# Nanobody design against a bacterial MaoC-like domain-containing protein

Target sequence: MPPTHISIDRSLTQAEFDLFARLSGDDNPIHVDPDFSSRTRFGRTVAHGLFLCSILRGLAGQVRPGSRQVSKDVRFPAPTYTGEMMRFSAELVEEADGVAQVAVKAERVADGVVTCEGMFEMGAAA

Starting nanobody (VHH), numbered sequentially along the chain: QVQLQESGGGLVQAGGSLRLSCAASGSLYDYVALGWYRQAPGKQRELVAAILSDGTIRYANSVKGRFTISRDNAANTVYLQMNSLKPEDTAVYYCNVVKLGELLKFEEYWGQGTQVTVSS

Predicted complex (target, then binder):
Amino acid sequence: MPPTHISIDRSLTQAEFDLFARLSGDDNPIHVDPDFSSRTRFGRTVAHGLFLCSILRGLAGQVRPGSRQVSKDVRFPAPTYTGEMMRFSAELVEEADGVAQVAVKAERVADGVVTCEGMFEMGAAA
Amino acid sequence: QVQLQESGGGLVQAGGSLRLSCAASGSLYDYVALGWYRQAPGKQRELVAAILSDGTIRYANSVKGRFTISRDNAANTVYLQMNSLKPEDTAVYYCNVVKLGELLKFEEYWGQGTQVTVSS
């Protein structure tokens, strides 16, 4: 039976940021160039917001297997860095008319800082 | 885990058309990106077209207006319609799928490639 709440802890790597830059076409140096990023207010490379959404969509698919994402409404209150343990979570909040509302969040384990949060709508696969 | 098989390549005169297909042996519902890359002799593999999980479609500048990427979810198949082919389109074309596994780590899959040769 699929869970109504799922959480996975993992750290992200620069190789993953680089791969997502290739996939998305967003190769802004703040994501892929540690030397450039060391001179920004962040001090390090930061994850693409859409990369975090892709991870969270993968979790939402475990809550609702075989589903597709119909919409998302998310915000990014803080940057996500490599090497820090992150908690990614998805929770079924409501389901009506064939659409599941899934609350999603990414937070830094060490201090609880939220780096991504919002709501995904998950529907039947086309 | 996912196996990809390209088909539809071949020899065609400049100005002609080909349609490439990529059949996947597993579900593509949880993909991050689906795409086509190509590699000409002596060159690095380059993006041709991609579909991202949010529906965004990307094309290399050299193929915009001539190539169309699409997918058939029920058939787990990705297509590349190639029109107005030029000799510089000659390459081995590779299907590419990136998805997240159960541990939310990227799993990247490549097909074996299909040769496209465009004669002048």
């Amino acid at each position: 039976m699929p869970p109504t709440h799922i959480s996975i802890d993992r750290s992200l790597t620069q190789a993953e940021f680089d791969l997502f830059a290739r996939l998305s076409g967003d190769d802004n140096p703040i994501h892929v160039d540690p030397d450039f990023s060391s001179r920004t207010r962040f001090g390090r490379t930061v994850a693409h917001g859409l990369f975090l959404c892709s991870i969270l969509r993968g979790l939402a698919g475990q809550v609702r297997p075989g589903s597709r994402q119909v919409s998302k409404d998310v915000r990014f209150p803080a940057p996500t860095y490599t090497g820090e343990m992150m908690r990614f979570s998805a929770e079924l909040v409501e389901e009506a008319d064939g659409v599941a509302q899934v609350a999603v969040k990414a937070e830094r384990v060490a201090d609880g800082v939220v780096t991504c949060e919002g709501m995904f709508e998950m529907g039947a696969a086309a | 885990q996912v196996q990809l098989q390209e088909s539809g390549g071949g020899l065609v005169q400049a100005g002609g058309s080909l349609r490439l297909s990529c059949a996947a042996s597993g579900s593509l519902y949880d993909y991050v990106a689906l795409g086509w890359y190509r590699q000409a002799p002596g060159k690095q593999r380059e993006l041709v077209a991609a579909i991202l999980s949010d529906g965004t479609i990307r094309y290399a500048n050299s193929v915009k207006g001539r190539f169309t990427i699409s997918r058939d979810n029920a058939a787990n198949t990705v297509y590349l319609q190639m029109n107005s082919l030029k000799p510089e389109d000659t390459a081995v074309y590779y299907c590419n799928v990136v998805k997240l596994g159960e541990l939310l780590k990227f799993e990247e899959y490549w097909g074996q490639g299909t040769q496209v040769t465009v004669s002048s």

All structures and effects on binding described here come from computational prediction, with none measured in the laboratory.

## The contacts around target R57 and R10

The first candidate carries D30E in the binder's CDR1, where D30 only grazes target R57. On this prediction, D30E would make binding no different. The longer glutamate still just brushes R57, so the extra reach appears to add nothing. The starting sequence remains the working design.

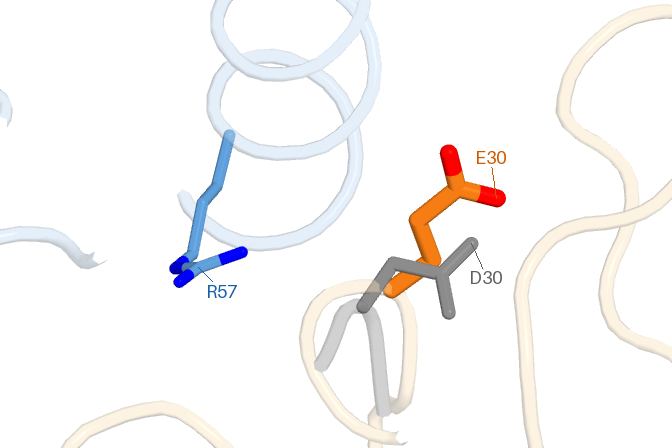
D30E beside target R57, with the old side chain in gray, the new one in orange and target residues in blue. Dashes in these pictures mark polar contacts in a single prediction; the description keeps to bonds found in a majority of the models.

Next is S53D in CDR2, where the serine makes only faint contact with S54 and R57 on a target helix. With S53D, predicted binding improves. The aspartate hydrogen-bonds to S54, packs against R57 and forms a salt bridge with it. A short acidic side chain seems well placed to serve both the hydroxyl and the positive charge. S53D enters the working design.

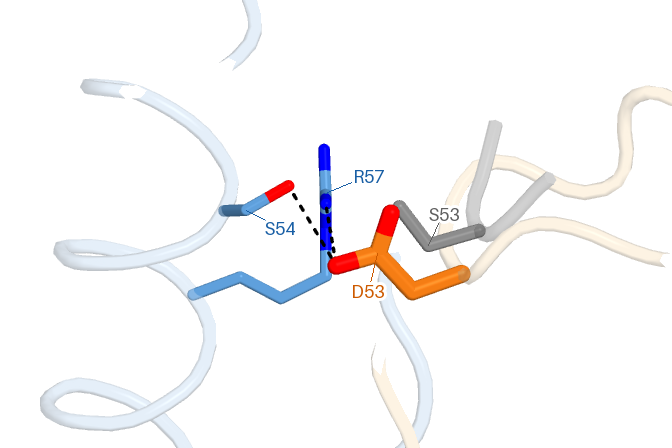
S53D with target S54 and R57.

Y29S in CDR1 and K105R in CDR3 come together. In the working design, Y29 rests on target R68 and K105 on target R10. Built from that design, the double variant is predicted to be the stronger binder. S29 has no steady target contact, while R105 still packs on R10 despite their like charges. Binder L104 gains contact with target G58, and binder F106 with target S54. These contacts do not clearly explain the gain, and neither edit can be credited alone. Both are carried forward.

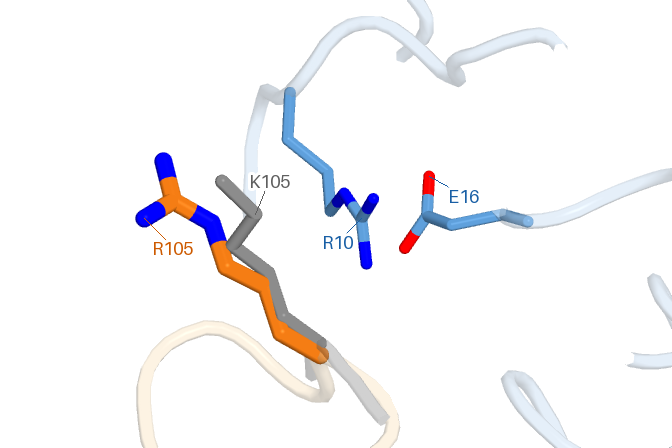
K105R with target R10 and E16.

## The helical face around target F20, L23 and S54

This candidate combines L52W in CDR2 with F106V in CDR3. Binder L52 lies against target L23, and F106 covers target L19, F20, F51 and S54. On this prediction, the pair would make binding much weaker. W52 spreads over target F20, L23 and S24, while V106 touches E16, L19 and F51 and hydrogen-bonds to E16 through its backbone. Two hydrogen bonds disappear, from binder D53 to target S54 and from binder R58 to the backbone of target R22. The bulky tryptophan may displace its CDR2 neighbors, though the valine could also contribute. Neither edit is kept.

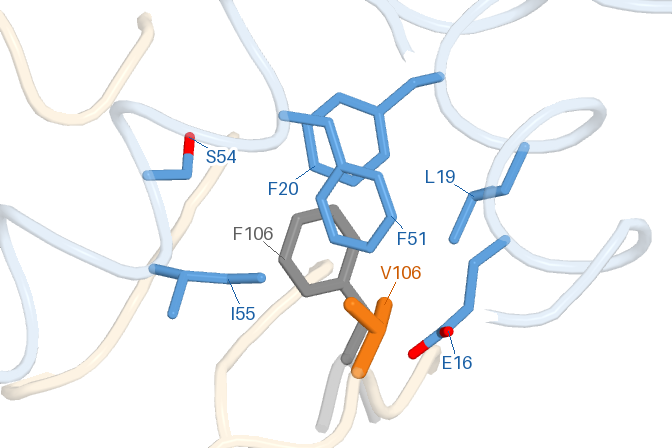
F106V with target E16, L19, F20, F51, S54 and I55.

D53S returns the binder's original serine, replacing the aspartate that engages target S54 and R57. With D53S, modelled binding weakens. The serine retains the hydrogen bond to S54 and the packing on R57 but cannot form the salt bridge. A new one between binder D54 and target K72 does not make up the difference. This points to charge as the main advantage of D53, which stays.

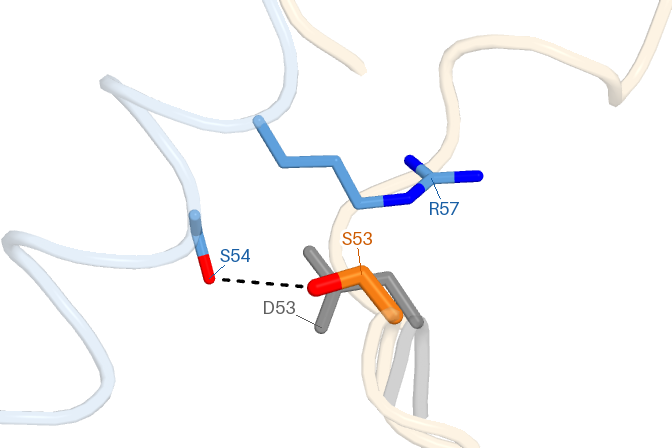
D53S with target S54 and R57.

N96I alters a residue at the base of CDR3 that lightly touches target R22 and L23. The variant is predicted to be a far weaker binder than the working design. I96 makes no steady target contact, and hydrogen bonds are lost from binder Y37 to target R22 and from binder R58 to the backbone of target L23. The small, polar asparagine may support this network in a way that a branched hydrocarbon cannot. N96 is retained.

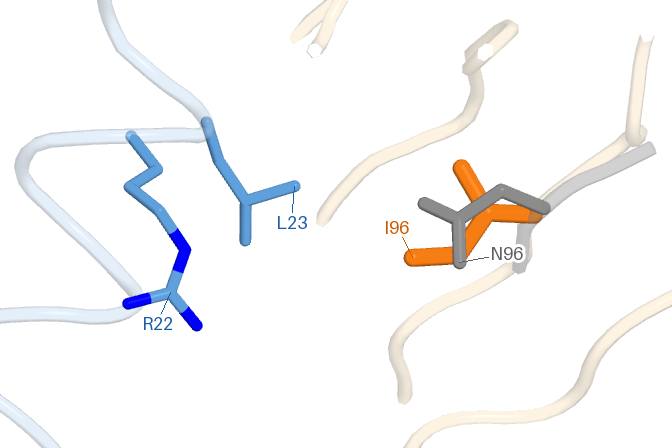
N96I with target R22 and L23.

F106Y adds a hydroxyl to the binder ring that sits on target L19, F20, F51 and S54. On this prediction, F106Y would leave binding about the same. The tyrosine keeps the three hydrophobic contacts, hydrogen-bonds to S54 and makes a backbone hydrogen bond to target E16. Meanwhile binder D53 loses its own bond to S54 and its packing on R57, so gains and losses may cancel. The edit is not adopted.

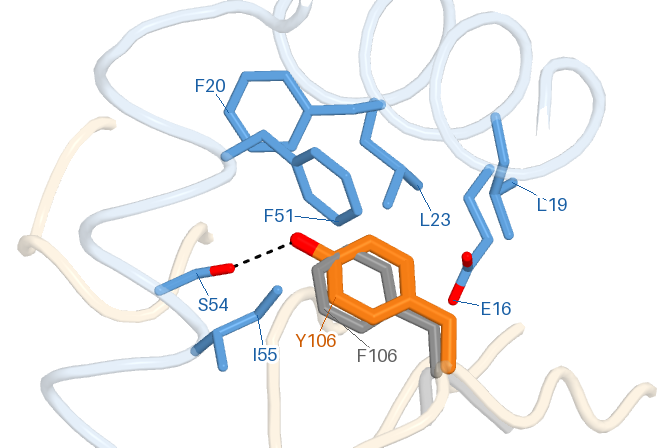
F106Y with target E16, L19, F20, L23, F51, S54 and I55.

The next candidate pairs R58N in CDR2 with V98M in CDR3. Binder R58 hydrogen-bonds to the backbone of target R22 and L23 and packs on S24, while V98 touches L23. With these two edits, predicted binding weakens sharply. N58 bonds to the backbone of target S24 instead and touches G25, and M98 extends to L19 as well as L23. Arginine suits the exposed carbonyls at the end of a helix, so losing that grip is a plausible cause, although the edits are not separated. Both are dropped.

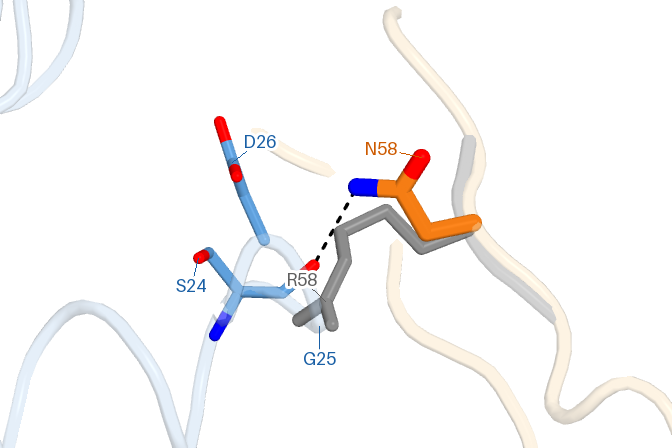
R58N with target S24, G25 and D26, the old binder laid onto the new pose.

F106S removes the binder's aromatic ring from target L19, F20, F51 and S54. The resulting variant is predicted to be neither stronger nor weaker than the working design. The serine turns to target E16, packing on it and hydrogen-bonding through both side chain and backbone. Binder V32 now contacts target F20 and S54. The ring seems dispensable, perhaps because these new contacts compensate for it. The working design is unchanged.

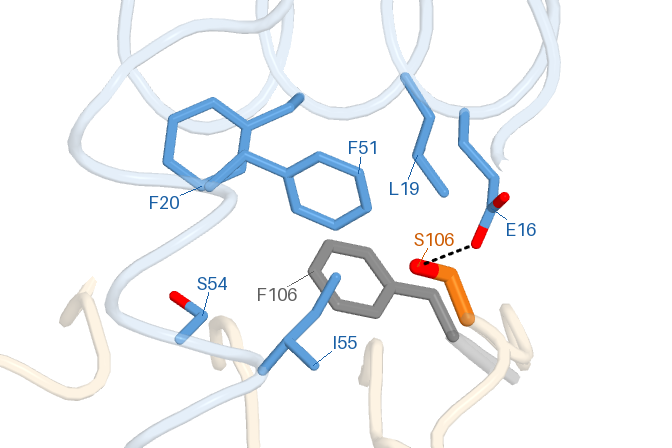
F106S with target E16, L19, F20, F51, S54 and I55.

F106L places an aliphatic side chain on the same patch, where the phenylalanine meets target L19, F20, F51 and S54. On this prediction, F106L would make binding stronger. The leucine packs on E16, L19 and F51 and makes the backbone hydrogen bond to E16. Binder V32 again reaches target F20 and S54, and binder E108 gains contact with L19. Leucine probably leaves room for V32, as serine does, while preserving hydrophobic packing that serine gives up. F106L joins the working design.

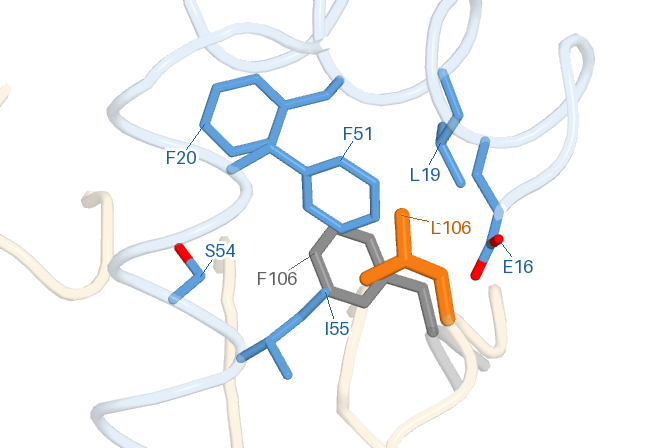
F106L with target E16, L19, F20, F51, S54 and I55.

L100Y changes a CDR3 leucine that only skims target S54, I55 and G58. With L100Y, computed binding weakens. The tyrosine packs on S54 and I55 and hydrogen-bonds to both backbones and to the S54 side chain. However, binder V32 loses target F20 and S54, and binder E108 loses L19. The larger ring may win its own contacts at the expense of the surrounding fit, and L100 stays.

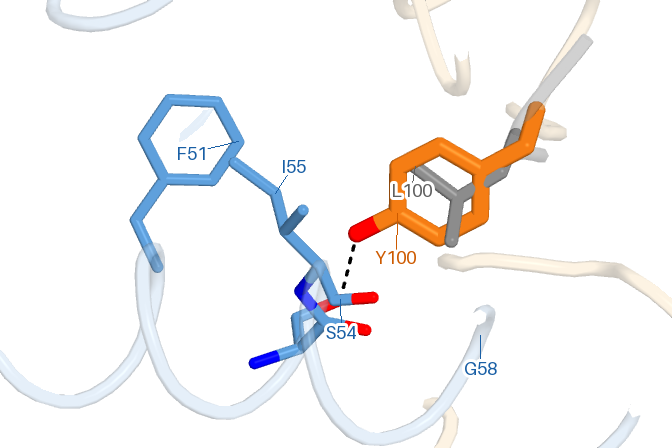
L100Y with target F51, S54, I55 and G58.

V98A and L106V shorten two CDR3 side chains at once. V98 now packs on target L19 and L23, and L106 on E16, L19 and F51, with its backbone bonded to E16. This variant is predicted to be the weaker binder beside the working design. A98 keeps only L23 and V106 only L19. Binder A33 also loses L23, and binder R58 loses both bonds to the target backbone. Thinner packing likely loosens the fit along this helix, though each edit's share is unknown. Neither is carried forward.

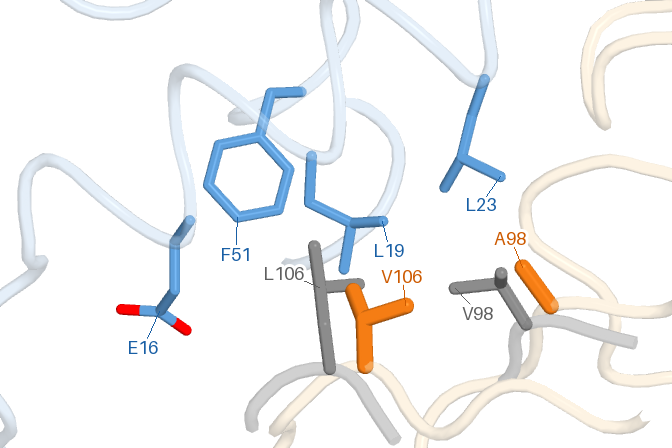
L106V and V98A with target E16, L19, L23 and F51.

## The rim near target S24 and the CDR3 contacts

T56R puts a long, positive side chain at a CDR2 position whose threonine has no steady target contact. On this prediction, T56R would make no real difference to binding. The arginine just reaches target S24 and L50, and binder L52 loses its packing on S24. The position appears too peripheral to matter much, and T56 remains.

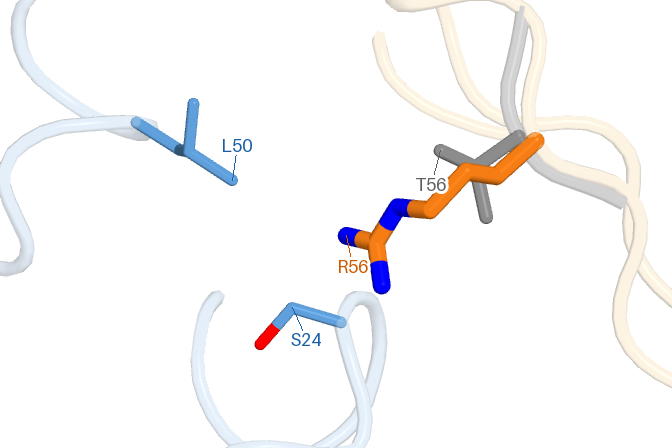
T56R with target S24 and L50.

V98W and L104Y bring two aromatic residues into CDR3. V98 lies on target L19 and L23, while L104 packs among target I8, I55 and L59 and bonds through its backbone to R10. With this pair, predicted binding weakens greatly. W98 contacts L19, R22 and L23. Y104 holds on to I8, L59 and the R10 bond but trades I55 for G58. Binder R58 loses both bonds to the target backbone, and binder V32 loses F20. One or both rings may be too large for the binder to seat as before, and both edits are discarded.

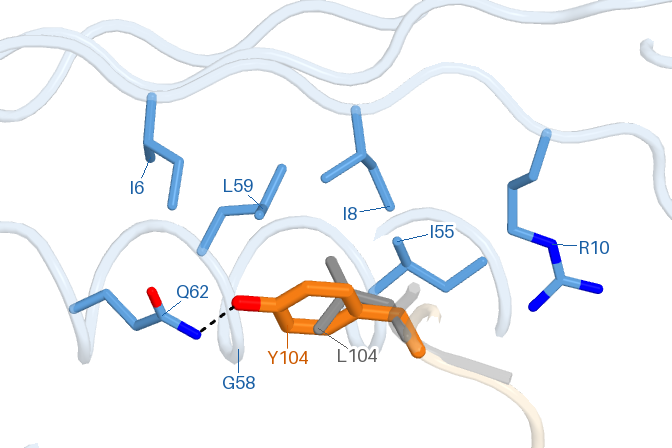
L104Y with target I6, I8, R10, I55, G58, L59 and Q62.

L106K introduces a charge where the binder's leucine packs on target E16, L19 and F51 and makes its backbone bond to E16. Made from the working design, this variant is predicted to be much the weaker binder. The lysine touches F51 and hydrogen-bonds to target S54 but forms no salt bridge with E16. Binder V32 loses F20 and S54, and binder D53 loses its bond to S54. Since neutral serine and tyrosine are tolerated here, the likely cost is an unpaired charge in a largely hydrophobic patch. L106 is kept.

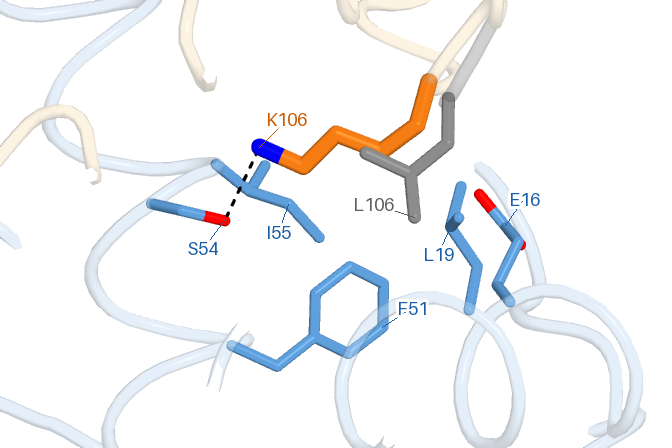
L106K with target E16, L19, F51, S54 and I55.

## The polar contacts at target R22 and R57

Another candidate combines D53N with N96L. Binder D53 hydrogen-bonds to target S54 and forms the salt bridge to R57, while N96 lightly touches target R22 and L23. On this prediction, the two edits would make binding far weaker. N53 only packs on R57, and L96 grazes L23. Binder Y37 loses its bond to R22, and binder R58 loses both backbone partners. The pattern echoes D53S and N96I, so both edits may contribute, and neither is kept.

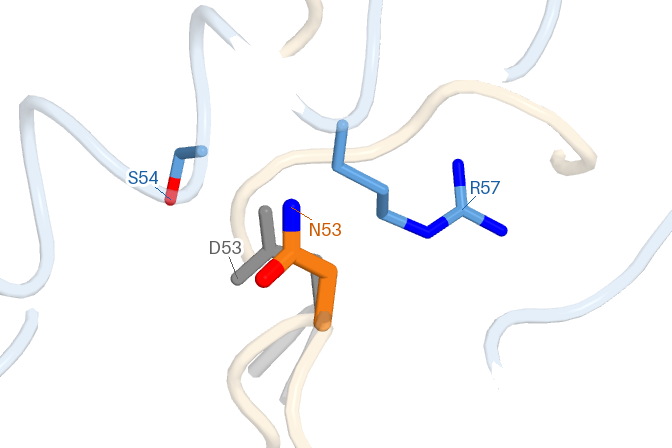
D53N with target S54 and R57.

## What the target wants from a binder

The best design carries Y29S, S53D, K105R and F106L. It has a confidently modelled interface and is predicted to bind far better than the starting nanobody.

Its sequence: QVQLQESGGGLVQAGGSLRLSCAASGSLSDYVALGWYRQAPGKQRELVAAILDDGTIRYANSVKGRFTISRDNAANTVYLQMNSLKPEDTAVYYCNVVKLGELLRLEEYWGQGTQVTVSS

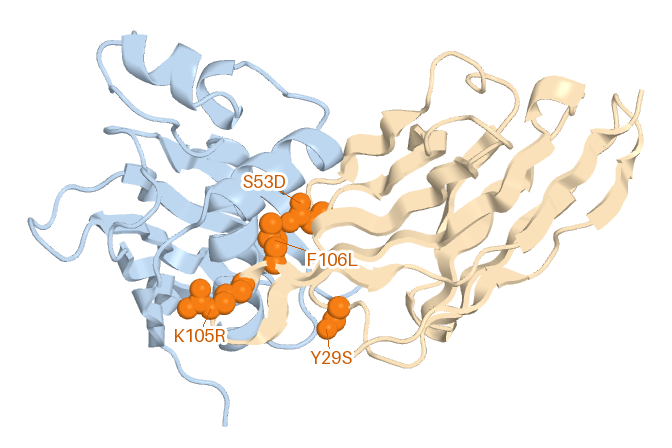
The whole final complex, with the target in pale blue, the binder in pale orange and side chains that differ from the start as orange spheres.

The predictions favor a hydrophobic center of modest side chains. Leucine does best among the residues tried at binder position 106, covering target L19 and F51 while binder V32 meets F20. Binder V98 and A33 cover target L23. Binder L104 fits among target I8, I55 and L59, with its backbone bonded to R10.

Around that center, they favor aspartate at binder position 53 for target S54 and R57, and arginine at binder position 58 for the backbone of target R22 and L23. Binder Y37 and E108 engage the R22 side chain, and the small, polar N96 appears to support this region. Binder S29 and R105 are favored only as a pair, while the edits at binder positions 30 and 56 change little.

The predictions argue against neutralizing binder D53, placing lysine at 106, making 96 hydrophobic or putting tyrosine at 100. Tryptophan at 52 or 98 and tyrosine at 104 are also suspect, though each appears only alongside another edit. Added contacts tend not to pay when they come with the loss of hydrogen bonds at target R22, L23 and S54.